Client: The target is an ESAT-6-like protein from an unclassified Leucobacter.

Target sequence: MGQLSELASALDSGSSGISTQLANLDAQVQQLLQLWSGDAQQSYALAQAAASGSLERMRQLLHLIAVAAQEVAEQYGASDRTVAEQFV

Starting minibinder: MKSLKEYLDEAKKEFKELAEDADESEEKIVESYLKEAEEDMPEDVKELFEKIKKTEKNLLKYAKELLN

Predicted complex (target, then binder):
Amino acid sequence: MGQLSELASALDSGSSGISTQLANLDAQVQQLLQLWSGDAQQSYALAQAAASGSLERMRQLLHLIAVAAQEVAEQYGASDRTVAEQFV
Amino acid sequence: MKSLKEYLDEAKKEFKELAEDADESEEKIVESYLKEAEEDMPEDVKELFEKIKKTEKNLLKYAKELLN
């Protein structure tokens, strides 16, 4: 039970950290695209968007796993409360 | 509903596939971009590109380690 809650917390923290760094990455890419007007800019922008999209989907998966782990941890906690009430 | 283990196994498989796609995209970015634009790139553009590359590499490594 504690390990499941610790996993949820670690993945949630990790997902949040990745979200912050993806925002930084997006800002850096926007700066690059403003400074660079060469013919390859469009091809770069598409390839960069694909890489960023894969990273964002990976972040979303980490968040979804964190939510699922937390829900299971809470369900065990609610079950423990129900068992305790039977003895009161 | 799937067990947490089954859900995690499926998520790890999708995660691995996404990581491979990101690695491929990064390699293509570096190869095509540097090959075609290196000599025309101002120093501040090169510096920003290197920051972006480092950020992506570090993020991908970190994400892989979280589900290790």

Consultant: All structures and outcomes here are model-based predictions, with no experimental measurement behind them.

Client: What does Ile52Val + Leu59Phe do in the binder's second helix?

Consultant: It is predicted to weaken binding, so the starting design remains our reference. Valine keeps isoleucine's contacts with target Leu25, Gln28 and Val29 but no longer reaches Leu32. Phenylalanine trades target Gln21 for Met58. Lost packing or awkward ring bulk could be responsible, but the swaps are not separated.

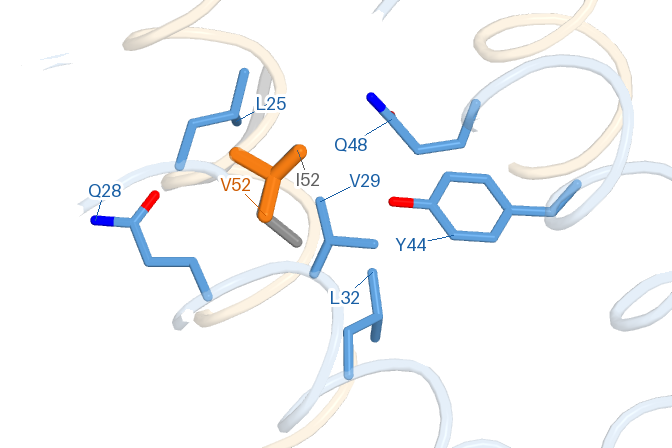
Ile52Val is shown with the old side chain gray, the new one orange, and target residues including Leu25, Val29 and Leu32 blue. Here and below, any dashes link polar atoms that lie close in one sampled model; the text goes by what most predictions agree on, which may be fewer bonds.

Client: And Leu18Met, in the first helix?

Consultant: The modelled interaction gets weaker. Leucine rests against target Ser54, Arg57 and Met58, whereas methionine misses Ser54. Binder Glu14 also loses its salt bridge to target Arg57. Branched leucine may fill this spot better than a flexible chain.

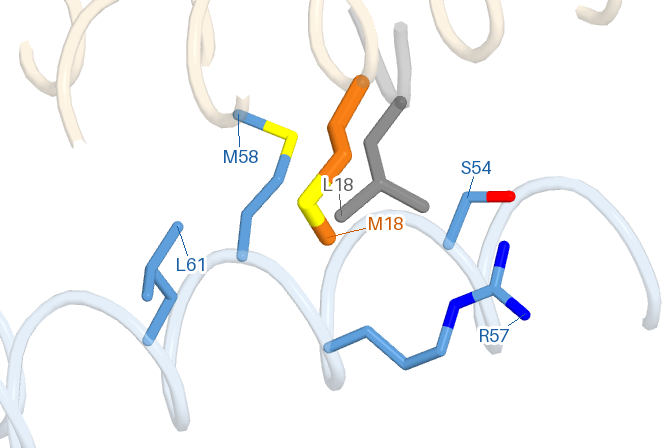
Leu18Met is shown beside target Ser54, Arg57 and Met58.

Client: How does Leu8Ile + Ser25Ala fare?

Consultant: It scores above the reference and takes its place. Both swaps are in the first helix: position 8 still touches target Ile65, while position 25 adds target Ala50 to Ala51. Alanine favors helices and plausibly suits that small nonpolar patch, though either swap could supply the gain. The Glu14 salt bridge disappears here too, so it seems dispensable.

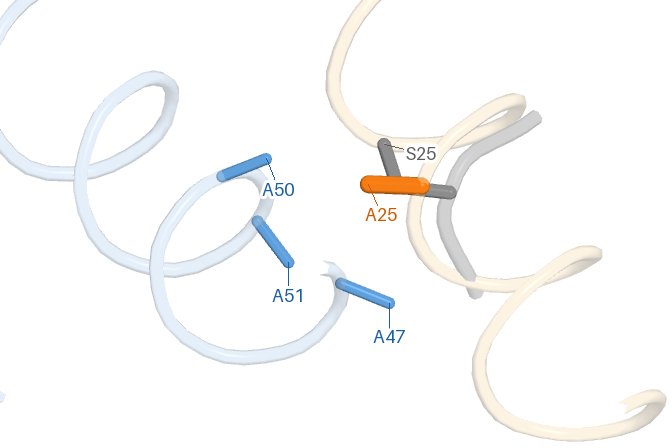
Ser25Ala appears with target Ala47, Ala50 and Ala51.

Client: What about Phe15Asp + Leu67Val?

Consultant: That is expected to reduce affinity sharply. In the reference, binder Phe15 lies against target Met58, Leu61 and Leu62, and binder Leu67 against target Leu11, Leu62 and Ile65. The variant cannot be placed reliably, so its contacts are unknown. A charge facing this greasy surface is a likely problem, and the shorter valine may add to it.

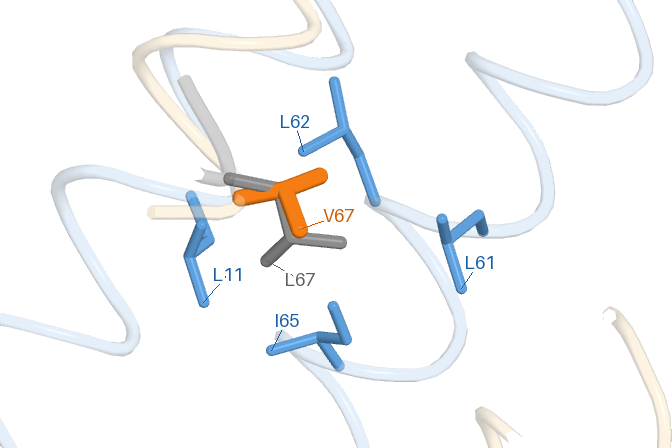
Leu67Val is drawn with target Leu11, Leu62 and Ile65.

Client: And Lys28Val + Glu39Asp?

Consultant: Predicted binding is essentially unchanged, and neither swap is kept. Valine settles against target Ala47, which lysine only grazes, to no evident benefit. Binder position 39, in the loop, makes no lasting target contact with either acid.

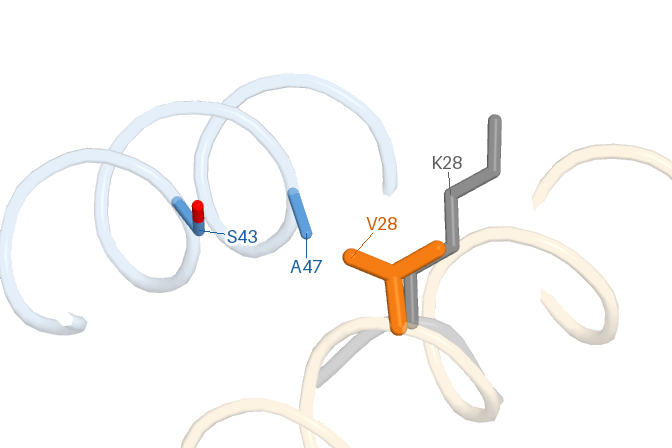
Lys28Val is shown near target Ser43 and Ala47.

Client: What happens with Ser32Ile + Glu56Lys?

Consultant: The modelled interaction gets much stronger, making this the reference. In the first helix, serine's hydrogen bond to the backbone of target Tyr44 gives way to isoleucine packing against Ser43 and Tyr44. In the second, lysine retains glutamate's contact with target Leu25 and hydrogen bond to Gln48, and adds packing against Gln48 and Leu55. The Glu14 salt bridge also returns. Extra nonpolar contact may explain the gain, but neither swap can be credited alone.

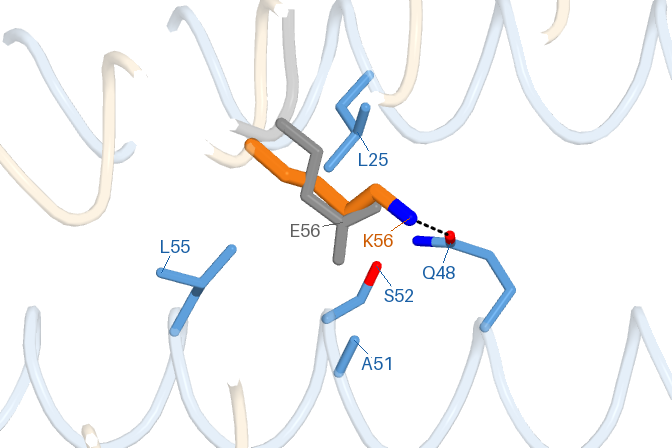
Glu56Lys appears among target Leu25, Gln48 and Leu55.

Client: How about Glu36Met + Leu60Ile?

Consultant: It scores far below the reference. Binder Glu36, late in the first helix, hydrogen bonds to the backbone of target Asp39 and Ala40. Methionine cannot replace those bonds and touches only target Trp36. Binder position 60 meanwhile keeps target Leu55 but loses Met58. Either loss could matter.

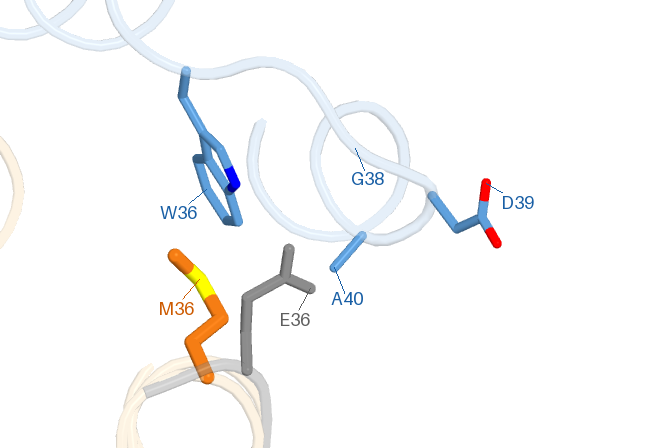
Glu36Met is drawn with target Trp36, Gly38, Asp39 and Ala40.

Client: And Ala25Trp + Leu48Gln?

Consultant: The pair is expected to hurt. Tryptophan adds target Ala47 to alanine's contacts. In the second helix, leucine leans on target Gln31 and Leu32; glutamine keeps Leu32 and hydrogen bonds to Gln31 and the Gln28 backbone. New contacts need not pay off: burying an amide means stripping away water, and tryptophan may be too bulky.

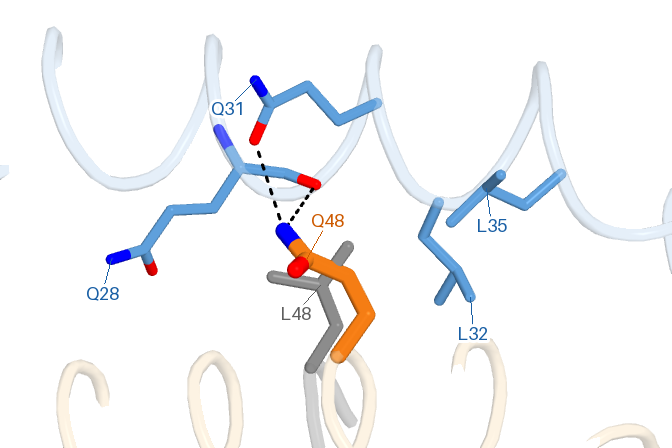
Leu48Gln is shown beside target Gln28, Gln31 and Leu32.

Client: What does Glu36Tyr + Ala63Trp do?

Consultant: It is predicted to weaken binding greatly. Tyrosine touches target Ala40 but lacks glutamate's backbone bonds. Tryptophan, in the second helix, reaches target Ile18, Leu55, Met58 and Leu62, a surface alanine hardly meets, yet binder Leu4, Tyr7 and Ile8 lose contacts. The ring may prop the partners apart, and removing Glu36 is again a suspect.

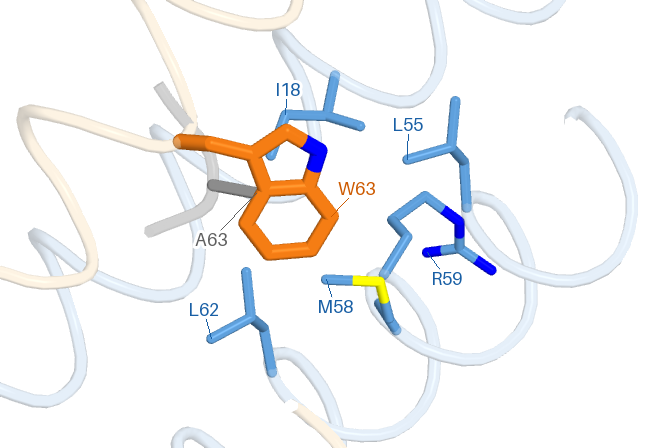
Ala63Trp appears with target Ile18, Leu55, Met58 and Leu62.

Client: What about Leu67Ile?

Consultant: It scores about level with the reference, so leucine stays. Near the binder's C-terminus, both side chains meet target Leu62 and Ile65, suggesting that either shape serves.

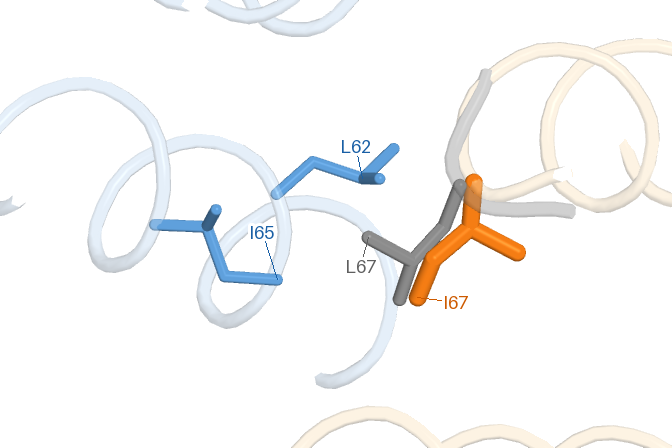
Leu67Ile is shown with target Leu62 and Ile65.

Client: And Glu14Thr + Phe15Ile?

Consultant: Expected affinity is about the same, and the reference stands. Threonine keeps target Leu61 but gives up the salt bridge to Arg57. Isoleucine retains target Met58 and Leu62 while losing Leu61, which binder Ala11 picks up. Unless the swaps offset each other, neither the bridge nor an aromatic ring is essential.

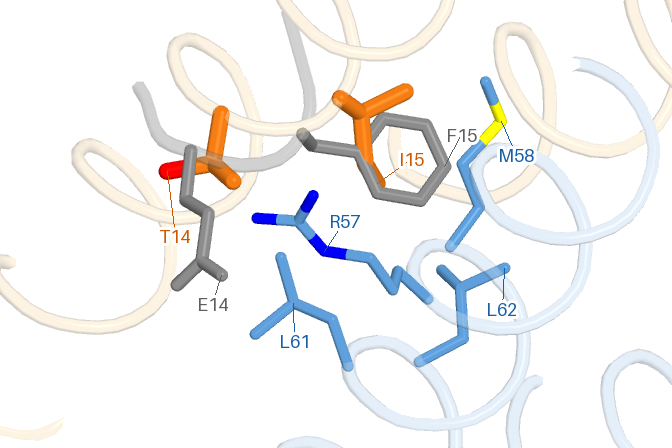
Glu14Thr + Phe15Ile is drawn with target Arg57, Met58, Leu61 and Leu62.

Client: How does Phe15Tyr + Ile32Lys compare?

Consultant: The modelled interaction weakens. Tyrosine touches the same target residues as phenylalanine, but lysine loses target Tyr44 and only brushes Ser43. That points toward lost packing at binder position 32, although burying tyrosine's hydroxyl could also cost something.

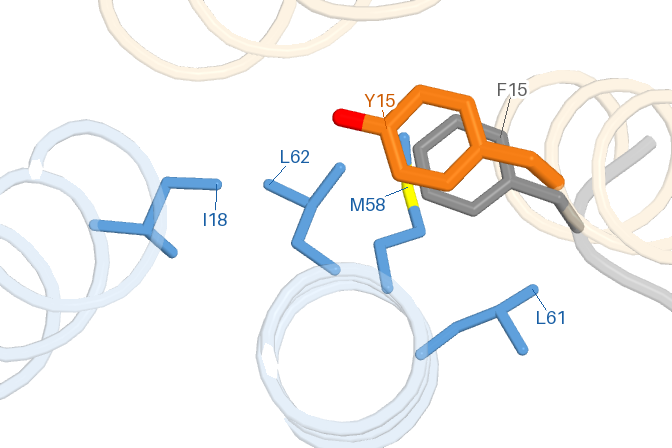
Phe15Tyr appears beside target Met58, Leu61 and Leu62.

Client: And Phe15Asp alone?

Consultant: A large drop in affinity is expected. Aspartate scarcely reaches target Met58 and loses Leu61 and Leu62, so it does the damage without needing Leu67Val. Since isoleucine appears tolerated, this patch probably wants hydrophobic bulk, which a short, charged side chain cannot offer.

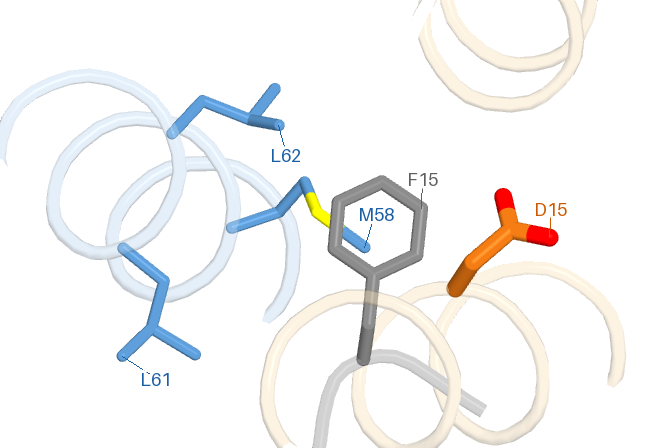
Phe15Asp is shown with target Met58, Leu61 and Leu62.

Client: What about Phe49Gln, in the second helix?

Consultant: This variant scores below the reference. Phenylalanine spans target Leu32 and Tyr44. Glutamine still touches Tyr44 and hydrogen bonds to it, but lets go of Leu32. The bond apparently does not repay the lost nonpolar surface.

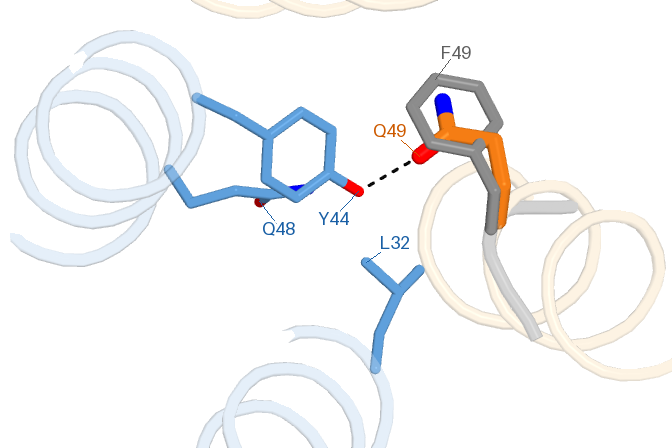
Phe49Gln is drawn near target Leu32, Tyr44 and Gln48.

Client: And Ile8Asn + Ala11Glu?

Consultant: Together they are expected to hurt badly. Both original first-helix residues rest on target Ile65. Asparagine leaves it for target Phe87 and a hydrogen bond to the Gln86 backbone, while glutamate stays against Ile65. Polar groups probably suit that hydrophobic neighbor poorly, though each swap's share is unknown.

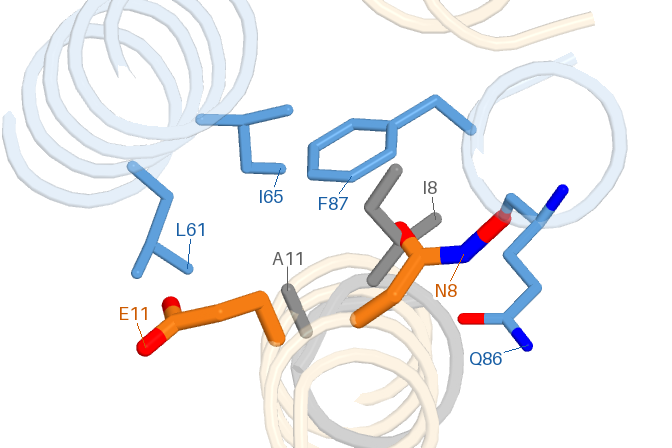
Ile8Asn + Ala11Glu appears with target Ile65, Gln86 and Phe87.

Client: What does Lys56Tyr do?

Consultant: It is predicted to weaken binding. Tyrosine keeps target Leu25 and Leu55 and adds Ala51, but loses both the packing and the hydrogen bond with Gln48. Binder Glu36 also loses its bonds to the target backbone. Lysine may fit best because it combines a long, flexible nonpolar stem with a hydrogen-bonding tip.

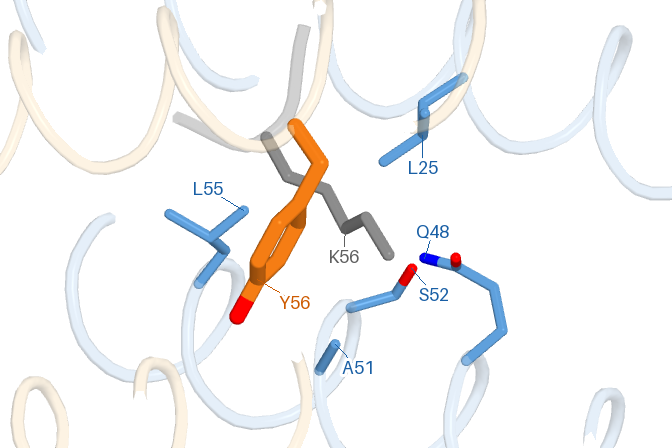
Lys56Tyr is shown among target Leu25, Gln48, Ala51 and Leu55.

Client: How about Ala11Tyr?

Consultant: This swap is expected to enhance affinity, and the variant becomes the reference. Alanine touches only target Ile65, whereas tyrosine covers Leu61, Leu64 and Ile65. Nearby contacts shift, with binder Lys5 now meeting target Gln86 and Phe87. The ring likely covers hydrophobic surface that alanine leaves open, without bringing glutamate's charge.

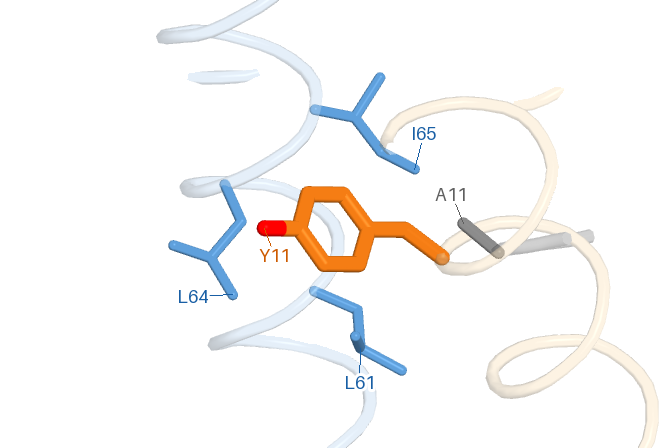
Ala11Tyr is drawn with target Leu61, Leu64 and Ile65.

Client: Which design comes out best overall?

Consultant: The one carrying Leu8Ile + Ala11Tyr + Ser25Ala + Ser32Ile + Glu56Lys. It scores far above the start, and its interface is predicted with confidence.

Final sequence: MKSLKEYIDEYKKEFKELAEDADEAEEKIVEIYLKEAEEDMPEDVKELFEKIKKTKKNLLKYAKELLN

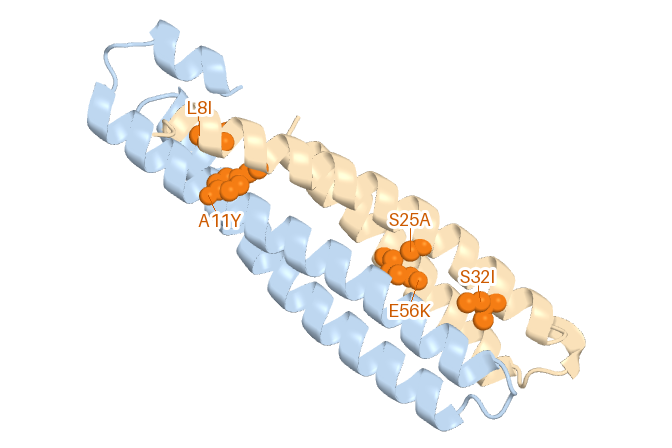
The final complex shows the target in pale blue and the binder in pale orange, with side chains that differ from the start as orange spheres.

Client: So what does this target want from a binder?

Consultant: The predictions favor two helices laying a largely hydrophobic face along the target's helices. Single swaps give the clearest guidance. Binder position 11 benefits from tyrosine over target Leu61, Leu64 and Ile65. Binder position 15 wants nonpolar bulk against target Met58 and Leu62, with leucine preferred over methionine at 18. Phenylalanine at 49 suits target Leu32 and Tyr44, and lysine at 56 suits target Gln48 and the leucines beside it.

Paired swaps suggest, less firmly, isoleucine at binder positions 8, 32 and 52, alanine at 25, and glutamate at 36 to bond with the backbone of target Asp39 and Ala40. Binder positions 14, 28 and 39 look more forgiving, and 67 accepts leucine or isoleucine.

The predictions argue against acids facing the target's hydrophobic stretch from Met58 to Ile65, against trading nonpolar packing for glutamine's hydrogen bonds, and against adding tryptophan merely because it touches more of the target.